Engineer: What surface of the target does this binder cover?

Analyst: A mostly helical face of a Caudovirales tail fiber assembly protein from Pseudomonas, along with adjoining loop residues. Hydrophobic side chains lie there among charged and polar ones.

Engineer: Here is the target sequence: MKYFARLEGGYVVERLDVDELPPFHESLRWVECEEDVQVGWYQSDASAPLVAPVISLSERGAAERQWRDIEISRVRWLCERHRDEVDLGLATTLSVEQFRELLIHVQALRDWPQSQVFPASEQRPVAPSWLAGAAQ

The starting binder is a nanobody: QVQLQESGGGLVQAGGSLRLSCAASGSITSILLMGWYRQAPGKQRELVAHSITGEEPYYADSVKGRFTISRDNAKNTVYLQMNSLKPEDTAVYYCNAAIRVSPGRYTEYWGQGTQVTVSS

Computed backbone of the complex, before any changes:
């Protein structure tokens, strides 16, 4: 028993388990593969191994930078509002302690791409617990 | 492994002055903020003043115009100059700092406190 995969654009589109590959049309690319290879697996070039589809580390890093930029943008308006309220002599929406915690969080977010655990989403800087209620 | 050590507390008559110091020691890469809290007996701890990198100093309304916070970044030290002291300023004063322990990670540290007593 041998295992074959038909490739289109580097992606596995068909599997065939046979002792001998039938004489398919020469334009079809059939390669011998491991038993566990499935439709949807891919290779980056003809010499590369067939692998299950996963997001690359580069793509994970880009997604984490995008999340970080969005999070900073959301919390920075809270900082600017607090500063504006102080400048105008108004009662502030955030307490001075909340504002202090927010600035610490902003600095942790700016540093996130330099973290040793980047881009692991489960290890993101943790926002102050009250922030979910304030960020409307 | 960061330690904060306060000094400069003591007994002073109303109208007098004291200067508190707090030095941070240990493995310090950068300090985002340093500040002072105080707690009088039977009261909650309150923020007195803080100095945050890139921000204007903060002062509680009860101390504005009388207290001045300053930092010596080369020595990792914060000072609180306390002038025109009043009996209601009597409290244990605590140093606080938020220090970068690694990229993306800041930790808060507290000193053990120093007693300030203002007699009438």
């Amino acid at each position: 028993m041998k295992y074959f995969a038909r490739l289109e654009g580097g992606y596995v589109v068909e599997r065939l388990d046979v002792d001998e590959l039938p004489p398919f049309h020469e334009s079809l690319r059939w390669v011998e593969c491991e038993e566990d290879v499935q439709v949807g697996w891919y290779q980056s070039d003809a010499s590369a191994p067939l692998v299950a589809p996963v997001i690359s580390l580069s793509e994970r890093g880009a997604a984490e930078r995008q999340w970080r930029d969005i999070e900073i943008s959301r919390v920075r308006w809270l900082c600017e509002r607090h500063r504006d309220e102080v400048d105008l002599g108004l009662a502030t929406t955030l307490s001075v302690e909340q504002f202090r915690e927010l600035l610490i969080h902003v600095q942790a977010l700016r540093d996130w791409p330099q973290s040793q655990v980047f881009p692991a989403s489960e290890q993101r800087p943790v926002a102050p617990s009250w922030l979910a209620g304030a960020a409307q | 492994q960061v330690q904060l050590q306060e000094s400069g507390g003591g007994l002073v008559q109303a109208g007098g002055s004291l200067r508190l110091s707090c030095a941070a020691s240990g493995s310090i890469t950068s300090i985002l903020l340093m500040g002072w809290y105080r707690q009088a007996p039977g009261k909650q701890r309150e923020l007195v003043a803080h100095s945050i990198t890139g921000e204007e100093p903060y002062y509680a309304d009860s101390v504005k115009g009388r207290f001045t916070i300053s930092r010596d970044n080369a020595k990792n030290t914060v000072y609180l100059q306390m002038n025109s002291l009043k009996p209601e300023d009597t409290a244990v004063y605590y140093c606080n700092a938020a220090i970068r322990v690694s990229p993306g990670r800041y930790t808060e540290y507290w000193g053990q406190g120093t007693q300030v007593t203002v007699s009438s």

Analyst: Numbering runs sequentially along each chain, without an antibody scheme. Both chains have an Arg100, so I'll specify which I mean. Every structure and outcome here is computed, and none is measured. Each trial is compared with the reference, the best design so far.

Engineer: Does replacing the binder's Asn96 with Pro, in CDR3, reduce its affinity for the target?

Analyst: Yes, predicted affinity falls sharply, and the starting design remains the reference. Asn96 hydrogen-bonds to the target's Arg100, whereas the variant has no reliable docked position. Proline cannot make that side-chain bond and also constrains the backbone, so either effect could be responsible.

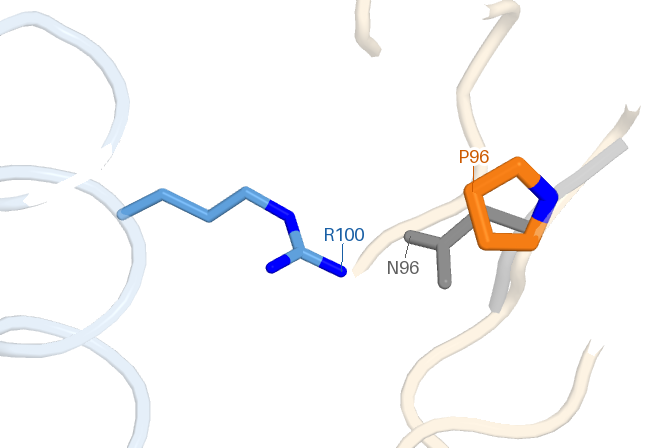
Asn96 to Pro, laid onto the earlier pose near target Arg100, with the old side chain gray, the new one orange and target residues blue. Only one of the repeated predictions is pictured each time, with dashes for its possible hydrogen bonds; some don't hold up in repeat predictions, and the text doesn't count them.

Engineer: Does Ile52 to Phe, in CDR2, leave binding unchanged?

Analyst: No, predicted binding goes up, and this becomes the reference. Ile52 rests against the target's Leu103, while Phe reaches both Leu103 and Ile104. The larger ring probably covers more of this hydrophobic patch. The binder's Pro103 also gains contact with the target's Ser115.

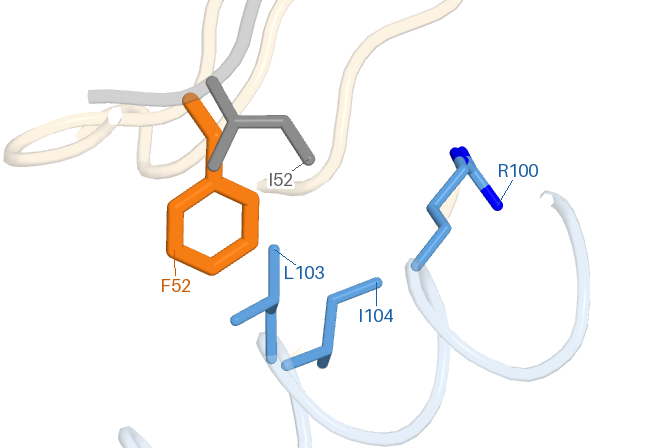
Ile52 to Phe, with target Arg100, Leu103 and Ile104.

Engineer: After the binder's Arg100 goes to Gly, in CDR3, how well does it bind?

Analyst: Far less well, by the prediction, so Arg stays. It forms a salt bridge with the target's Asp111 and a hydrogen bond with Gln114. Glycine can offer neither and may loosen the loop, which could explain why no convincing complex emerges.

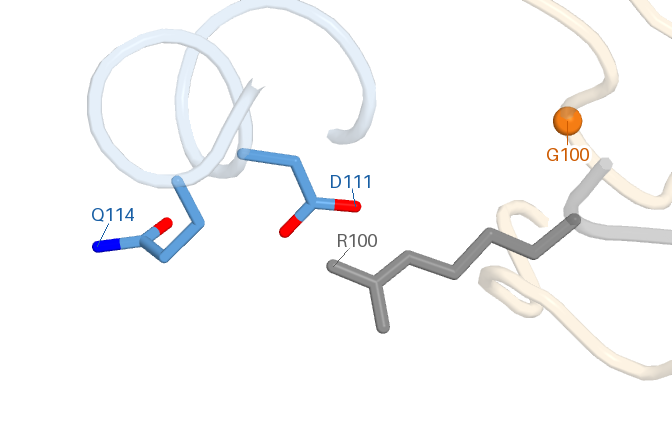
Binder Arg100 to Gly, with target Asp111 and Gln114.

Engineer: Does Glu108 to Asp, also in CDR3, reduce affinity?

Analyst: No, modelled affinity seems to increase, and Asp108 joins the reference. Both acids form a salt bridge with the target's Arg100, so the contacts don't explain the gain. The shorter side chain may hold the same charge in place with less flexibility.

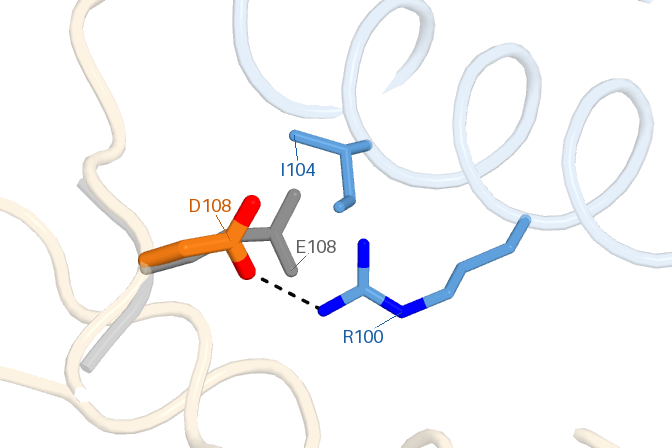
Glu108 to Asp, with target Arg100 and Ile104.

Engineer: Does Gly104 to Asp, in the same loop, leave binding unchanged?

Analyst: No, computed binding drops steeply, and we keep Gly. Its backbone hydrogen-bonds to the target's Asp111, so the loop runs close to the surface here. With Asp, the binder's placement becomes uncertain. A side chain may not fit, or the turn may need backbone angles that glycine adopts most easily.

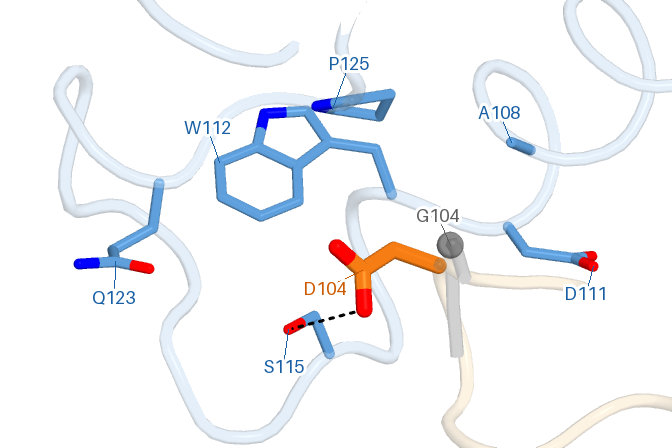
Gly104 to Asp, with target Ala108, Asp111, Trp112 and nearby loop residues.

Engineer: After Tyr106 to Ser, in CDR3, how well does the binder bind?

Analyst: It is expected to bind much less well, so the reference stands. Tyr106 lies across the target's Ile104, Gln107, Ala108 and Asp111, and hydrogen-bonds to Asp111. Ser only grazes Ile104, and the binder's Leu32 loses its contact with that residue too. A hydroxyl on so short a side chain apparently cannot stand in for tyrosine.

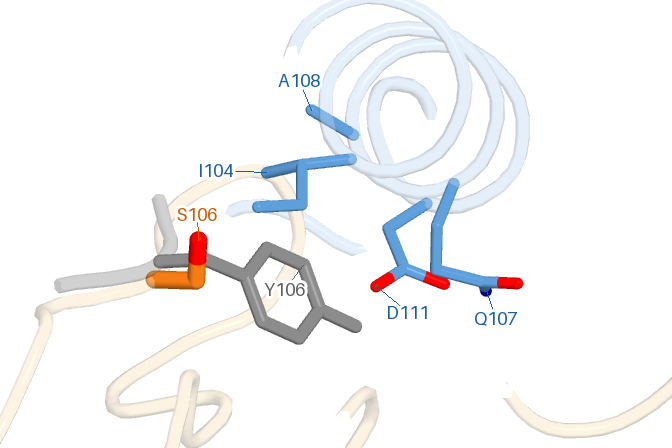
Tyr106 to Ser, with target Ile104, Gln107, Ala108 and Asp111.

Engineer: Does Tyr106 to Gln reduce affinity?

Analyst: Yes, predicted affinity decreases greatly, and Tyr stays. The variant has no dependable pose in which to look for tyrosine's contacts. Gln is longer than Ser and can form hydrogen bonds, but it lacks the broad, flat ring that seems to suit this stretch of helix.

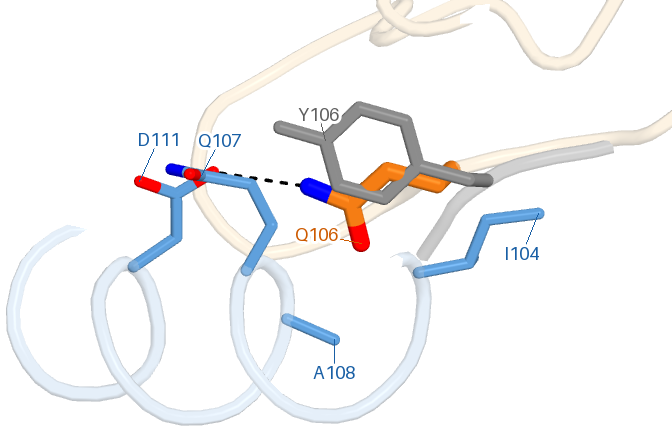
Tyr106 to Gln, with target Ile104, Gln107, Ala108 and Asp111.

Engineer: Does Gly104 to Arg leave binding unchanged?

Analyst: No, modelled binding goes far down, and the reference holds. Where Gly makes its backbone bond to the target's Asp111, Arg leaves the whole pose in doubt. A positive charge might seem to suit that acid, but both charges now fare badly, which points toward crowding or loop shape.

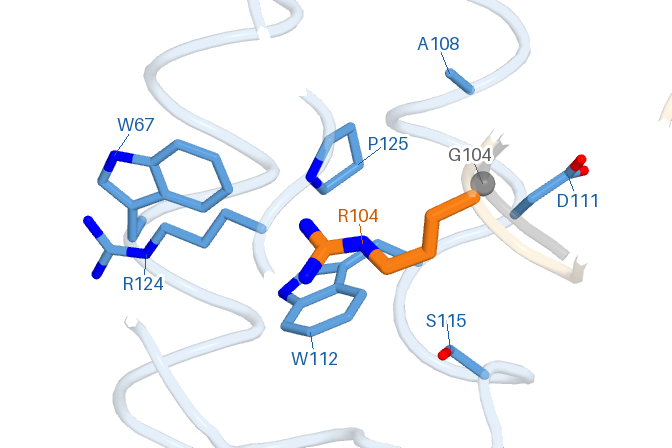
Gly104 to Arg, laid onto the earlier pose, with target residues including Asp111, Trp112 and Pro125.

Engineer: After His50 to Glu, in CDR2, how well does it bind?

Analyst: Probably less well, according to the prediction, so His stays. His50 sits against the target's Arg100, and Glu forms a salt bridge with it. The binder's Leu33 also gains contact with target Ile104. However, its Tyr37 loses a hydrogen bond to target Glu97, its Ala98 leaves Ile104, and its Pro103 leaves Ser115. The new charge pair seems to cost more across the interface than it brings.

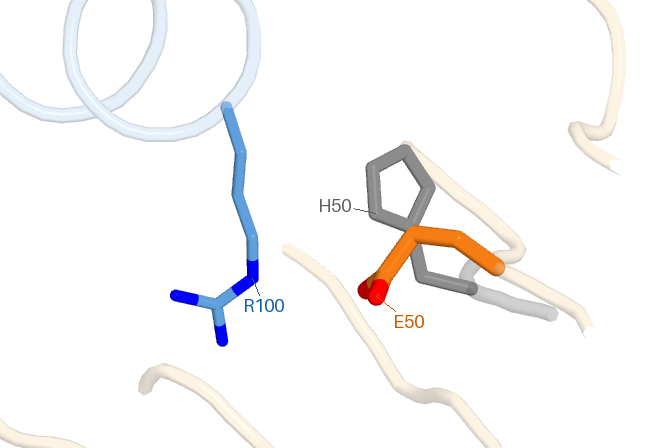
His50 to Glu, with target Arg100.

Engineer: Does Ser102 to Arg, in CDR3, reduce affinity?

Analyst: No, computed affinity seems to rise, making this the reference. Ser102 has no consistent partner, while Arg reaches out to hydrogen-bond with Gln123 in a target loop. The backbone bond from the binder's Gly104 to target Asp111 disappears, so the longer reach appears to outweigh that loss.

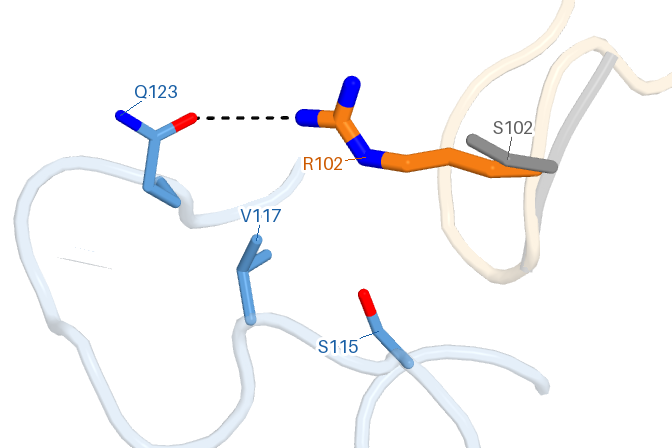
Ser102 to Arg, with target Ser115, Val117 and Gln123.

Engineer: Does Leu33 to Gln, in CDR1, leave binding unchanged?

Analyst: No, predicted binding improves, and Gln33 is carried forward. Leu33 lies against the target's Arg100. Gln keeps that contact and adds a hydrogen bond. Arginine has a hydrocarbon stem and a charged tip, so a side chain that can both pack and accept a hydrogen bond is plausibly the better match.

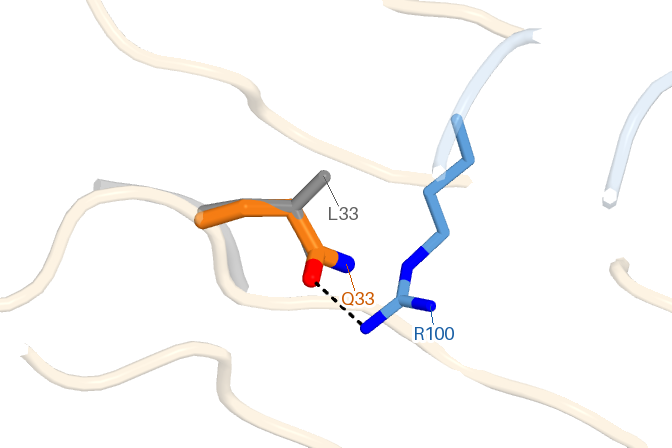
Leu33 to Gln, with target Arg100.

Engineer: After Ile28 to Val, also in CDR1, how well does it bind?

Analyst: Probably about as well as before in the model, so the reference keeps Ile. Neither residue makes a lasting contact with the target, and removing one carbon away from the interface appears to matter little.

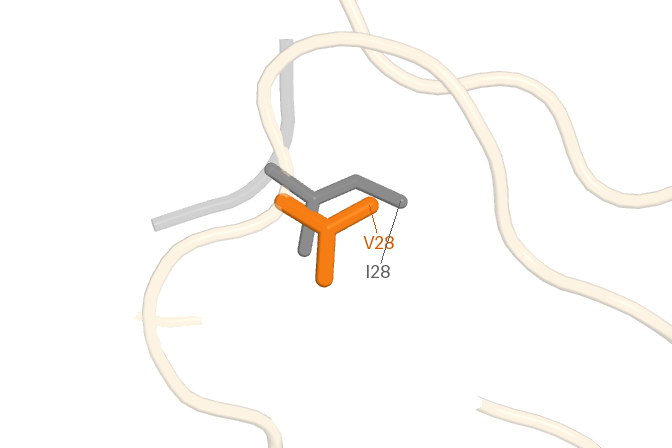
Ile28 to Val, with no target residue near enough to draw.

Engineer: Does Glu56 to Asp, in CDR2, reduce affinity?

Analyst: No, predicted affinity seems steady, and Glu stays. Neither acid engages the target consistently. This is the same replacement as at binder position 108, but here there is no salt bridge for the shorter chain to affect.

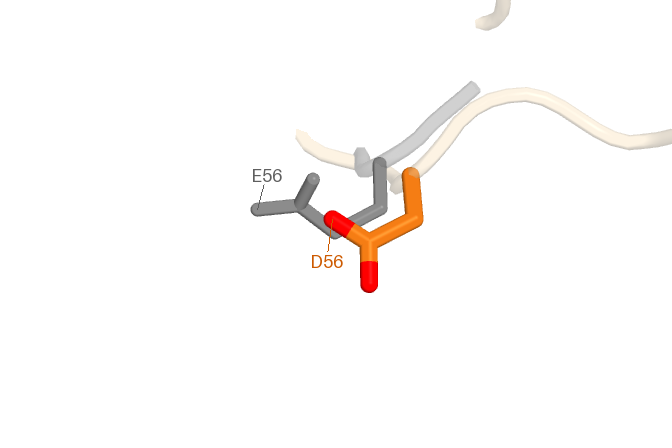
Glu56 to Asp, with no target residue close enough to show.

Engineer: Does Gln33 to Ser leave binding unchanged?

Analyst: No, modelled binding goes down, so we retain Gln. Ser still hydrogen-bonds to the target's Arg100, and the binder's His50 gains a bond to it as well, but position 33 no longer packs against it. With Leu offering only packing and Ser only the bond, Gln's advantage seems to lie in providing both.

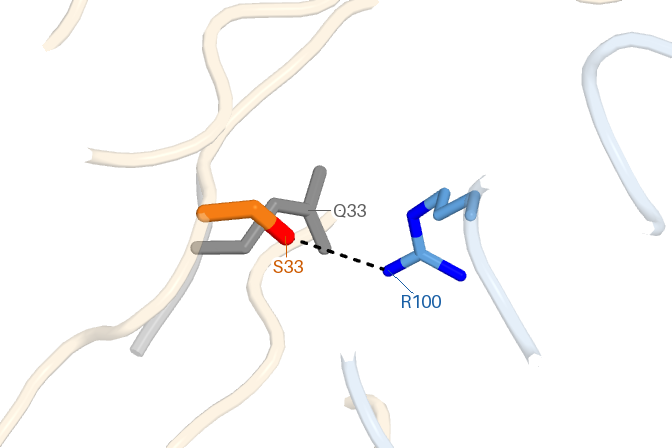
Gln33 to Ser, with target Arg100.

Engineer: After Tyr106 to Phe, how well does it bind?

Analyst: The prediction is that it binds less well, so Tyr remains. Phe still covers the target's Ile104, Gln107 and Ala108, but loses both the packing and the hydrogen bond with Asp111. The binder's Pro103 also loses touch with Asp111. The decline is milder than with Ser or Gln, suggesting that the ring does much of the work and its hydroxyl adds to it.

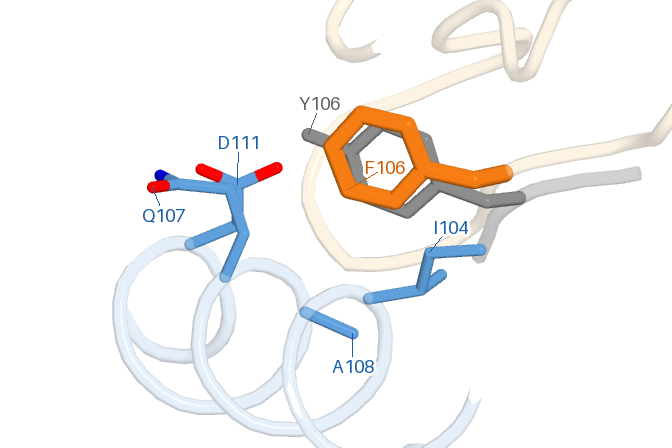
Tyr106 to Phe, with target Ile104, Gln107, Ala108 and Asp111.

Engineer: Does changing the binder's Arg100 to Lys reduce affinity?

Analyst: No, computed affinity seems about level, and the reference keeps Arg. By now its only contact is the salt bridge to the target's Asp111, which Lys preserves. Set beside the glycine trial, this suggests that a long, positively charged side chain is what counts.

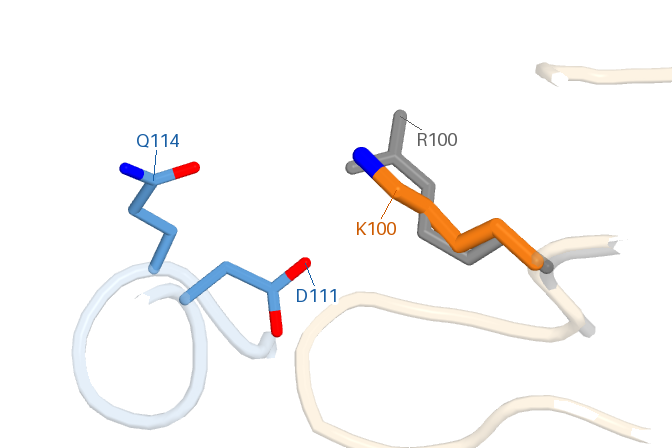
Binder Arg100 to Lys, with target Asp111 and Gln114.

Engineer: Does Gly104 to His leave binding unchanged?

Analyst: No, predicted binding falls a long way, and Gly stays. In this reference it only brushes the target's Ala108, Asp111, Trp112 and Pro125, while His just skims Ser115. The binder's Phe52 gains contact with target Arg100, but its Pro103 loses Asp111, Gln114 and Ser115. The loop tip seems displaced. Since Gly's backbone bond is already absent, its small size or flexibility is the likelier reason it matters.

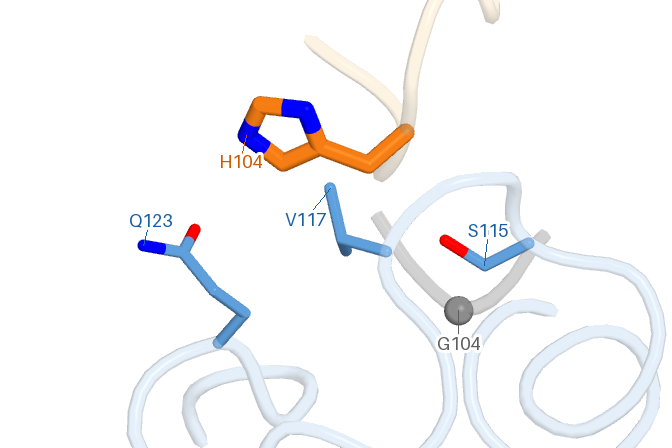
Gly104 to His, with the old binder laid onto the new pose near target Ser115, Val117 and Gln123.

Engineer: Which design is best overall?

Analyst: The one carrying Ile52 to Phe, Glu108 to Asp, Ser102 to Arg and Leu33 to Gln. It is predicted to bind far better than the start, with a confidently modelled interface. Its sequence is: QVQLQESGGGLVQAGGSLRLSCAASGSITSILQMGWYRQAPGKQRELVAHSFTGEEPYYADSVKGRFTISRDNAKNTVYLQMNSLKPEDTAVYYCNAAIRVRPGRYTDYWGQGTQVTVSS

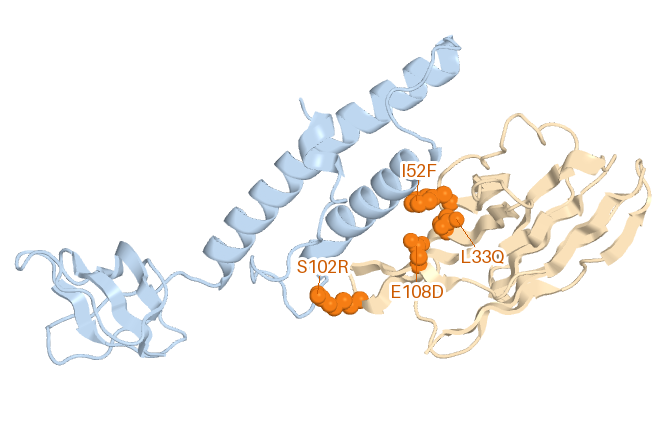
The whole final complex, with the target pale blue, the binder pale orange and the side chains that differ from the start as orange spheres.

Engineer: What does this target want from a binder?

Analyst: The predictions favor aromatic cover for its helical face: Phe52 on the target's Leu103 and Ile104, and Tyr106 spanning Ile104 to Asp111 with its hydroxyl intact. The target's Asp111 also calls for a positive partner, Arg or Lys at binder position 100, and its Gln123 is within reach of the binder's Arg102.

Around the target's Arg100, they favor a mixed set of binder residues: Asp108 for charge, Asn96 for a hydrogen bond, His50 for packing, and Gln33 for both packing and a hydrogen bond. The binder's Leu32, Tyr37, Leu47, Glu55, Tyr58, Ala98 and Pro103 also make contacts, but no trial replaces them.

In the binder, the predictions argue against proline at 96, glycine at 100, losing the ring or hydroxyl at 106, and shortening 33 to Ser. They favor keeping Gly104, where Asp, Arg and His all do much worse, and avoiding Glu at 50, where an added salt bridge comes with the loss of other contacts.